Client: How does a small protein hold on to a surface that mixes greasy side chains, charged groups and a strand edge with backbone hydrogen bonds to satisfy? My target is the DUF2299 domain-containing protein from Thermogladius.

Target sequence: MYGFLSKDSVEERVNEWLIQEGFIVRKLEAPPEARITWGLDVNTPPPFQVNFKVFKTLDKPDRLVVLIGVVVSPEHRKYLTSMRQEEVLRFMSRLTRILLTACVDCQLTIQPSILDPQTLTVALVLFDDEVRAQGKQVFLKTVMRVLNAYSIIVSLFNEAYPILPQQREQKHTQMYA

Starting minibinder: MRRLSVLKEFLREFRKAFEKSKKSGKPLVFVEDDFVYLVSGDGKFTGFNSYSAFEKFMEEFEEE

Predicted starting complex, target first:
């Protein structure tokens, strides 16, 4: 549905590359305040239904953002809300340090607060010039870095606060940790 | 070991930045263990692997 884009554009290239690799790609629907000028809502194929986004913003048209959002599950939030703030901060600071060490050049955002975490977002920036110079592999590497960051978050939550595997299967509409 | 001192230092810097951000209405930045942290008074917390990563996301931050 991006018929206005050049076949040589970064936007069209990454869309085609994702389809070639078997990802499920849709147009990204975002609120106006996000100022997104172009974007893709992307799912890994079954059985692993991991969702991430690839987009550009109005103020930074020369680069892609590759982003994955993780919601802290109700099960894990039950653990966190029963803990003292010092304990939450200890776990979240450890998670932050592990993730930032493993994910070069990434941004981790915790909302609404590191003391009351409900959403974790990991993002990477990939410049158009990098895509043009290095091609498909640099883009897919960036995607794999974001997917690996998601895996780390999930692993750390499950290691610290185990939940049943069947509870995990009930999270098909949102990405939970 | 030094794990307790690292946590105490992080907590100290976090609380300082958070309180200042609430008062000023502007986000504050602090650095700990080579990571860059952006703390806003509305509670949002953002961490970056490096100053370079921070700059990539916050370029207009350099200029008004």
């Amino acid at each position: 549905m991006y018929g206005f884009l050049s076949k040589d554009s970064v936007e069209e290239r990454v869309n085609e590359w994702l389809i070639q690799e078997g990802f499920i790609v849709r147009k990204l629907e975002a609120p106006p305040e996000a100022r997104i000028t172009w974007g893709l809502d992307v799912n890994t194929p079954p059985p692993f239904q991991v969702n991430f986004k690839v987009f550009k913003t109005l103020d930074k048209p020369d680069r892609l953002v590759v982003l994955i959002g993780v919601v802290v599950s109700p099960e894990h939030r039950k653990y966190l809300t029963s803990m003292r703030q010092e304990e939450v901060l200890r776990f979240m600071s450890r998670l932050t340090r592990i993730l930032l060490t493993a994910c070069v050049d990434c941004q981790l955002t915790i909302q609404p607060s590191i003391l009351d975490p409900q959403t974790l977002t990991v993002a990477l920036v990939l410049f158009d010039d990098e895509v043009r110079a290095q091609g498909k592999q640099v883009f897919l590497k960036t995607v794999m870095r974001v997917l690996n960051a998601y895996s780390i978050i999930v692993s750390l939550f499950n290691e610290a606060y185990p939940i049943l595997p069947q509870q995990r299967e009930q999270k098909h509409t949102q990405m939970y940790a | 070991m030094r794990r307790l001192s690292v946590l105490k230092e992080f907590l100290r810097e976090f609380r300082k930045a958070f309180e200042k951000s609430k008062k000023s209405g502007k986000p504050l930045v602090f650095v700990e263990d080579d990571f860059v942290y952006l703390v806003s008074g509305d509670g949002k917390f953002t961490g970056f692997n490096s100053y370079s990563a921070f700059e990539k996301f916050m370029e207009e931050f350099e200029e008004e």

Consultant: The binder pairs its third strand with the target's backbone at Leu108 and Ile110. Its first helix lies against a target helix and loop, while its second reaches across the target's sheet. All the structures and outcomes we discuss are computed predictions, untested by experiment.

Client: With the starting design as the current lead, what do F48M, S50Y and F57P do?

Consultant: Predicted affinity falls. In the lead, binder Phe48 and Phe57 both touch target Gln107, and Phe57 also covers target Ala123, Leu124 and Val125. Binder Ser50 only grazes target Asp105. The variant cannot be placed reliably, but it gives up aromatic surface, and proline may disturb the second helix.

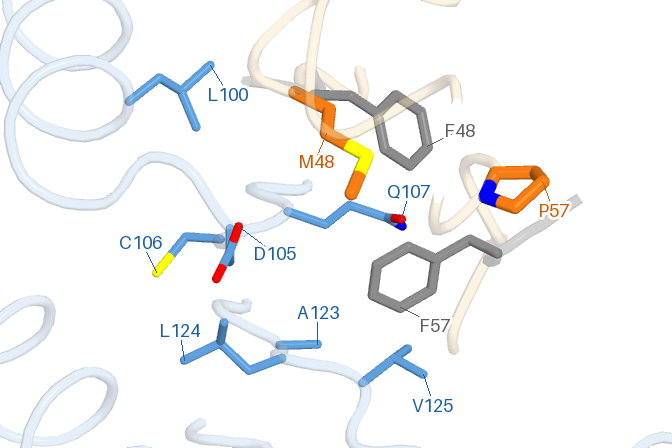
F57P and F48M, with old side chains in gray, new ones in orange, and target residues including Gln107 and Val125 in blue. Dashes in these pictures mark polar contacts in a single prediction; the text goes by what most predictions agree on, which may be fewer bonds.

Client: What about V6Q, T46N and F57E?

Consultant: That variant scores far below the lead. Binder Val6 originally rests against target Arg97, and binder Thr46 against target Gln107. The new contacts are uncertain. Putting a charge where the binder's Phe57 ring meets a largely nonpolar patch is plausibly costly, though any of the replacements could contribute.

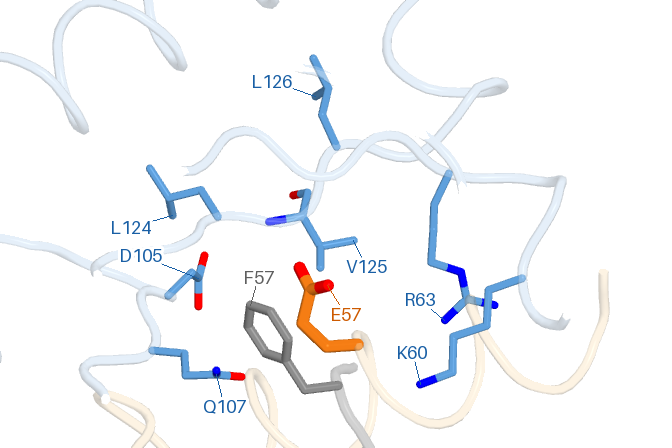
F57E, with the variant laid onto the earlier pose, near target Lys60, Arg63, Gln107 and Val125.

Client: And K44S with F48R, both in the third strand?

Consultant: Predicted affinity is lower. In the lead, binder Lys44 touches target Thr109 and makes a backbone hydrogen bond with target Pro112. Serine shortens that side chain, while arginine replaces the ring beside target Gln107. With no dependable arrangement for this variant, I cannot separate their effects.

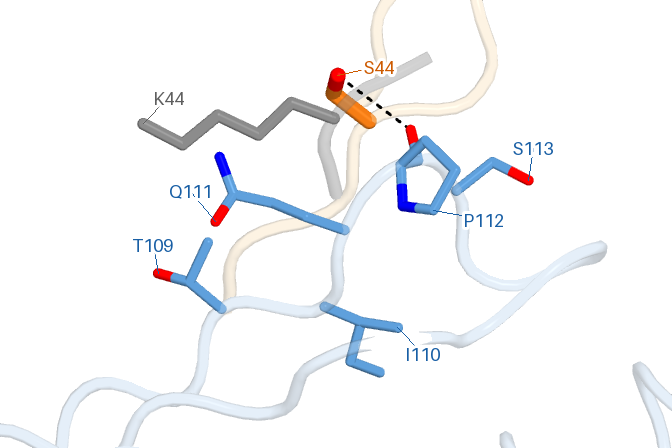
K44S beside target Thr109, Gln111 and Pro112.

Client: Suppose the side chains stay hydrophobic, with F35L and F48V?

Consultant: Predicted affinity falls sharply. Binder Phe35, in the second strand, lies across target Arg97, Leu100 and Thr101 in the lead. Leucine there and valine at binder position 48 may cover too little of what the rings cover, although the variant's placement is unresolved.

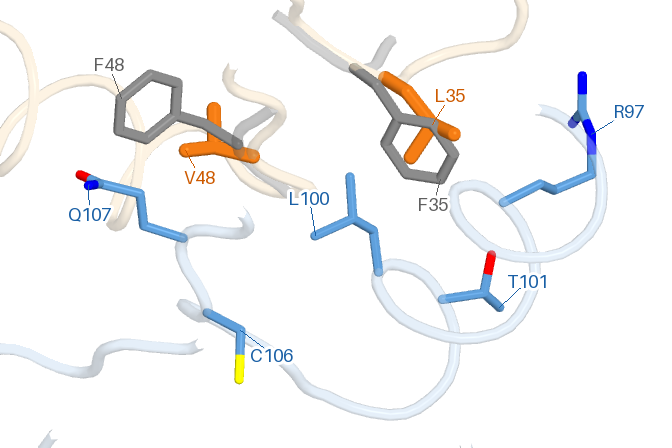
F35L and F48V with target Arg97, Leu100, Thr101 and Gln107.

Client: How do R3E, L4D and F14Y fare in the first helix?

Consultant: Predicted affinity rises, and this becomes the current lead. Binder Arg3 sits near the like-charged target Arg94, whereas Glu3 has no steady partner here. Binder Asp4 forms a salt bridge with target Arg90, which Leu4 hardly reaches. Binder Tyr14 keeps the contact with target Ile114 but loses target Leu115.

Elsewhere, binder Phe10 leaves target Ser93, binder Phe35 leaves target Thr101, and binder Glu60 loses its salt bridge to target Lys60. Better charge matching with the arginine-rich helix may outweigh those losses, but no replacement is isolated.

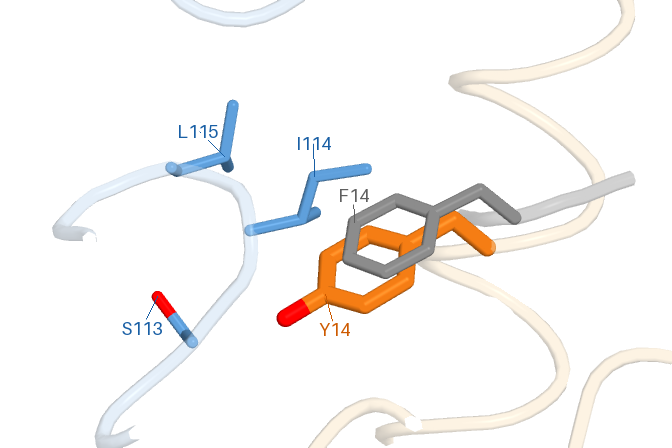
F14Y beside target Ser113, Ile114 and Leu115.

Client: From that lead, what happens with Y14M and D42E?

Consultant: The variant scores below it. Methionine removes the ring that meets target Ile114, and binder Asp42, in a loop, only brushes target Pro112 to begin with. I suspect the ring, but there is no trustworthy new geometry to check.

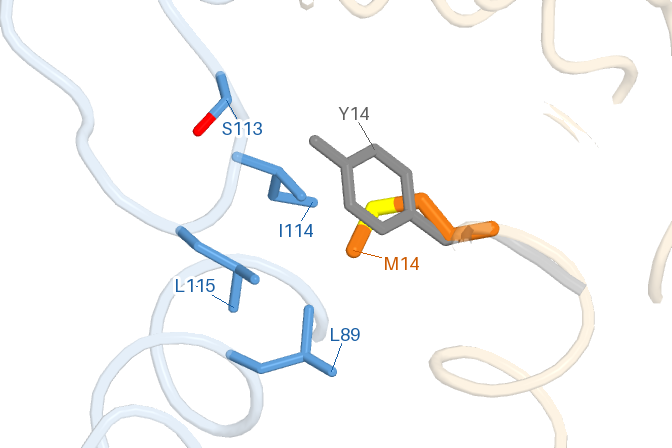
Y14M with target Leu89, Ile114 and Leu115.

Client: What do K44N and N49D give?

Consultant: Lower predicted affinity. Binder Asn44 keeps the backbone bond to target Pro112 but no longer touches target Thr109. In the loop after the strand, binder Asn49 hydrogen-bonds to the backbone of target Leu100 and Cys106. Asp49 trades those bonds for one to the backbone of target Asp105, bringing negative charges together.

Aspartate also lacks asparagine's side-chain donor, so it may suit this spot poorly. Meanwhile, binder Thr46 gains a hydrogen bond to target Thr109, and binder Glu60 parts from target Lys60.

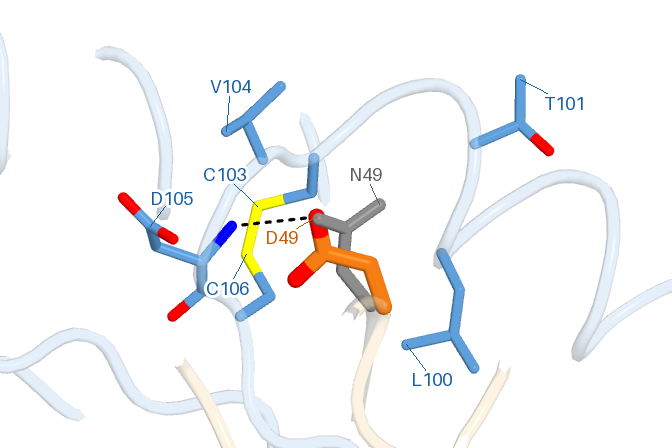
N49D among target Leu100, Val104, Asp105 and Cys106.

Client: How about Y14F with F48L?

Consultant: Predicted affinity is much lower, and the binding arrangement is uncertain. The binder loses a hydroxyl near target Ile114 and a ring against target Gln107. Since Phe14 makes contacts in the starting design, I lean toward F48L as the cause, without proof.

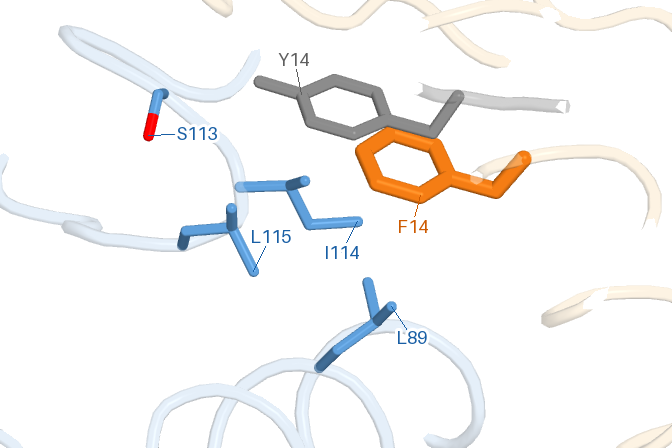
Y14F near target Leu89, Ile114 and Leu115.

Client: And Y14V with G47Q?

Consultant: This pair scores far below the lead. Binder Gly47 normally pairs through its backbone with target Leu108. Glutamine might crowd that junction, and valine might fall short of target Ile114. Both are inferences, since the variant has no reliable placement.

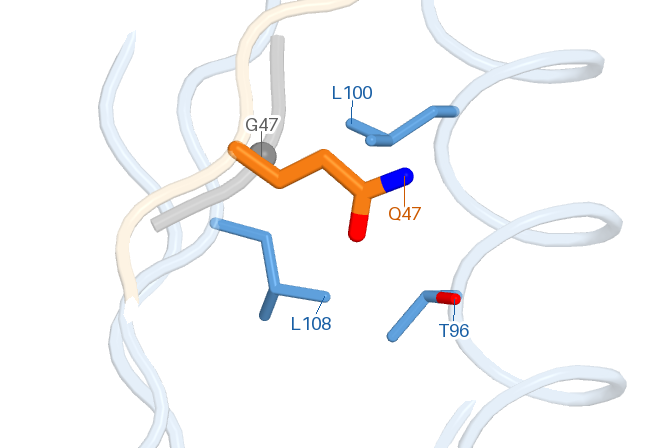
G47Q with target Thr96, Leu100 and Leu108.

Client: What does K56Y do alone, in the second helix?

Consultant: Predicted affinity falls. Like lysine, binder Tyr56 touches target Phe127 and bonds through its backbone to target Arg63, but it cannot make lysine's salt bridge with target Asp105. That suggests the positive charge matters. Binder Glu60 also loses contact with target Lys60.

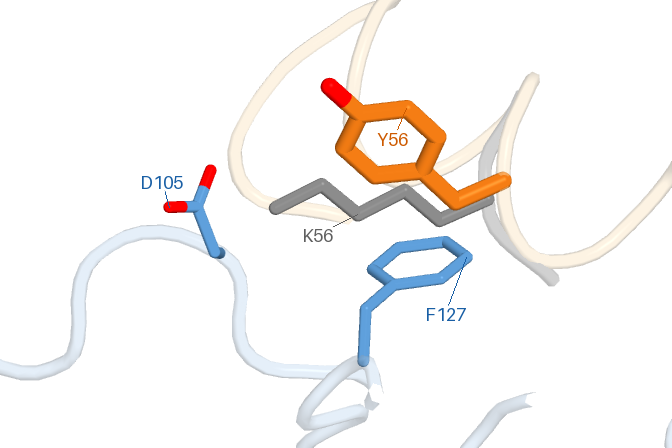
K56Y beside target Asp105 and Phe127.

Client: What if K44S comes with E59D?

Consultant: Predicted affinity is about unchanged, so the lead stays. Binder Ser44 keeps the backbone bond to target Pro112 while giving up target Thr109 and Gln111, and binder Thr46 gains a hydrogen bond to that threonine. Binder Asp59 loses Glu59's salt bridge with target Arg63 and touches target Lys60 in place of binder Glu60.

Unless the effects cancel, the binder's Lys44 side chain looks dispensable, which points to F48R in the earlier pairing.

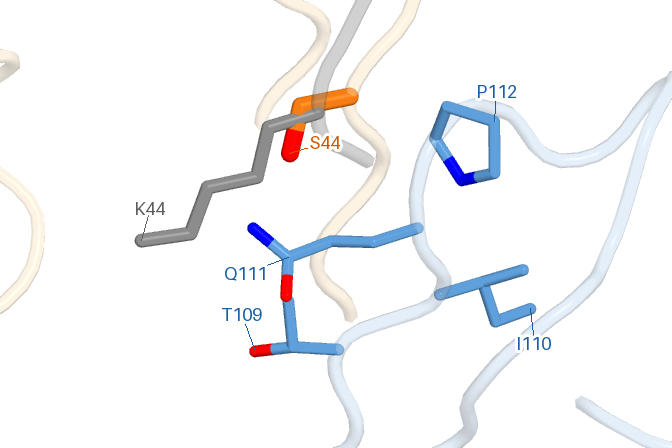
K44S with target Thr109, Ile110, Gln111 and Pro112.

Client: What about reversing a charge in the binder's tail, with E60R?

Consultant: Predicted affinity is higher, making this the current lead. Binder Glu60 touches target Lys60 but lies near the negative target Asp59. Binder Arg60 merely skims target Arg63, so relief of repulsion seems likelier than a new attraction.

Binder Phe61 now meets target Pro61, the backbone of binder Glu59 bonds to target Arg63, and binder Phe10 shifts from target Leu89 to Ser93.

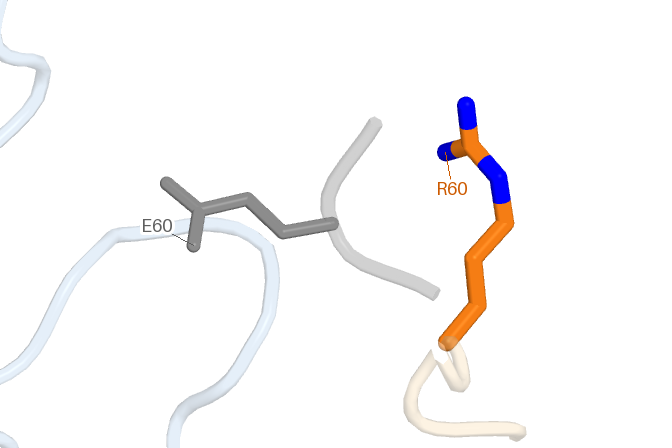
E60R, with the old binder laid onto the new pose and no target residue near enough to draw.

Client: And E59K next door?

Consultant: It scores above the lead and is carried forward. Binder position 59 makes the same backbone hydrogen bond to target Arg63 either way, so its own contacts do not explain the gain. Lysine may better suit the target loop carrying Asp59 and Asp62.

Farther off, binder Phe10 regains target Leu89 and binder Thr46 bonds to target Thr109. Binder Asn49 settles against target Leu100, leaving target Val104 and Cys106, and binder Phe57 loses its backbone bond to target Lys60.

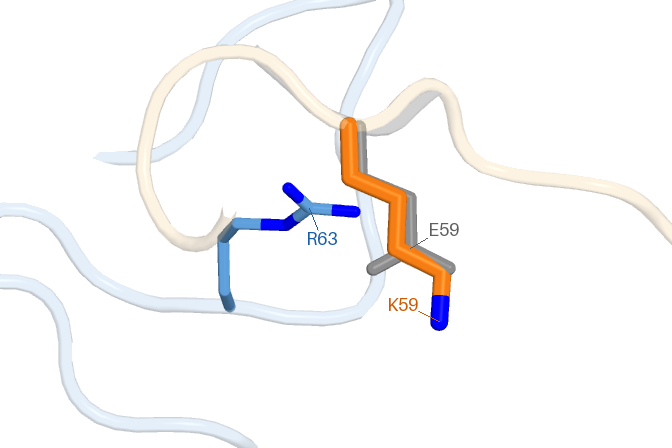
E59K beside target Arg63.

Client: How does F10Y compare, in the first helix?

Consultant: Predicted affinity is lower. Either ring touches target Leu89 and Ile114, but the hydrogen bond from binder Thr46 to target Thr109 disappears. The local contacts offer little explanation, though a hydroxyl may be costly to bury among nonpolar neighbours.

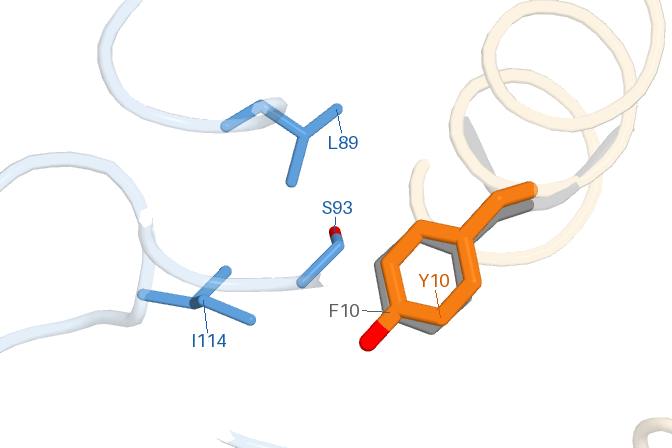
F10Y with target Leu89, Ser93 and Ile114.

Client: What comes of F45V and G47A in the third strand?

Consultant: Predicted affinity rises, and both join the current lead. The backbone bonds to target Ile110 and Leu108 persist. Binder Val45 still touches target Ile114, though it gives up phenylalanine's packing against target Ile110. Binder Phe35 gains target Thr96, and binder Asn49 regains target Val104 while losing a bond to the backbone of target Asp105.

Valine favours strands, and alanine is less flexible than glycine without glutamine's bulk. Either could steady the pairing.

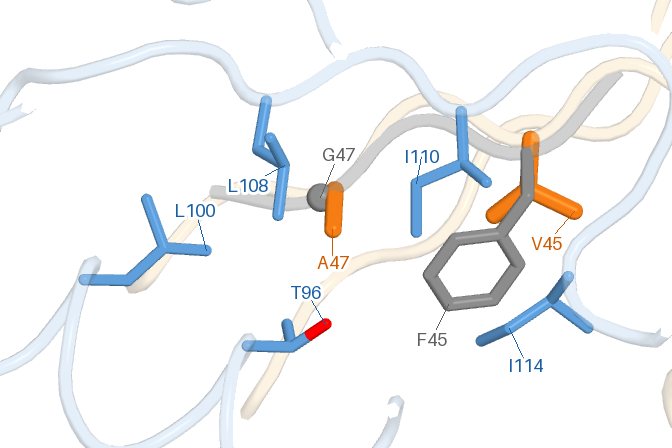
F45V and G47A with target Thr96, Leu100, Leu108, Ile110 and Ile114.

Client: And F18H, F48R and S52I?

Consultant: Predicted affinity falls steeply. Binder position 18 has no steady target contact before or after. Binder Arg48 stays against target Gln107 and adds a hydrogen bond, while binder Ile52 reaches target Val104 and Asp105, which serine does not. Binder Lys8 and Tyr37 also pick up target Glu86 and Thr96, respectively.

However, binder Asn49 loses its packing against target Leu100 and Val104, and binder Phe10 loses target Ile114. The added contacts apparently fail to repay what is disturbed.

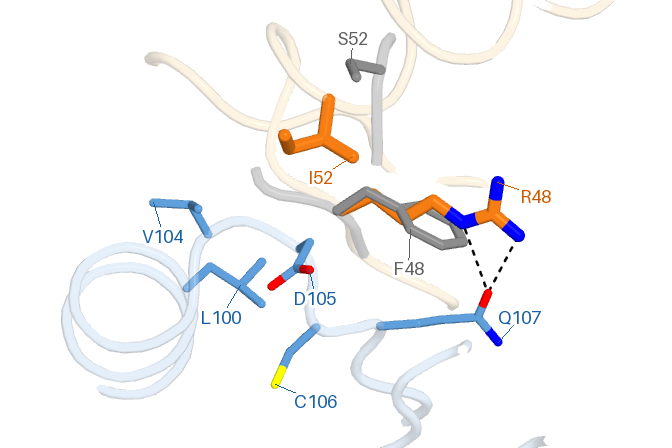
F48R and S52I near target Val104, Asp105 and Gln107.

Client: Which design comes out best overall?

Consultant: The one carrying R3E, L4D, F14Y, F45V, G47A, E59K and E60R. Its predicted affinity is far higher than the starting design's, and its interface is modelled with confidence.

Final sequence: MREDSVLKEFLREYRKAFEKSKKSGKPLVFVEDDFVYLVSGDGKVTAFNSYSAFEKFMKRFEEE

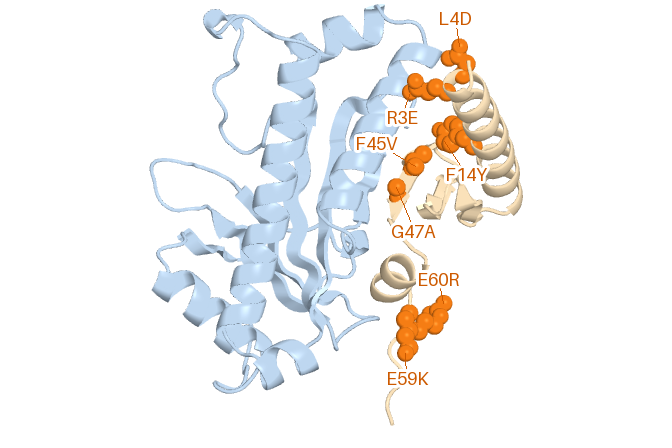
The whole final complex, with the target pale blue, the binder pale orange and side chains that differ from the start as orange spheres.

Client: So what does this target want from a binder?

Consultant: The predictions favour a strand paired with the target's backbone, with compact binder residues Val45 and Ala47, followed by a neutral Asn49. Around it, they favour binder rings: Phe10 and Tyr14 by target Ile114, Phe35 by target Leu100, Phe48 by target Gln107, and Phe57 on the sheet. Every variant replacing binder Phe48 scores below its lead, although none replaces it alone.

They also favour acidic binder residues at positions 3 and 4, both bridging to target Arg90 in the final model, binder Lys56 opposite target Asp105, and basic residues at binder positions 59 and 60.

On the binder, they argue against removing those rings, adding a hydroxyl at 10, putting bulk at 47 or an acid at 49, and losing the charge at 56. The evidence is most direct at positions 10, 56, 59 and 60, where the replacements come singly.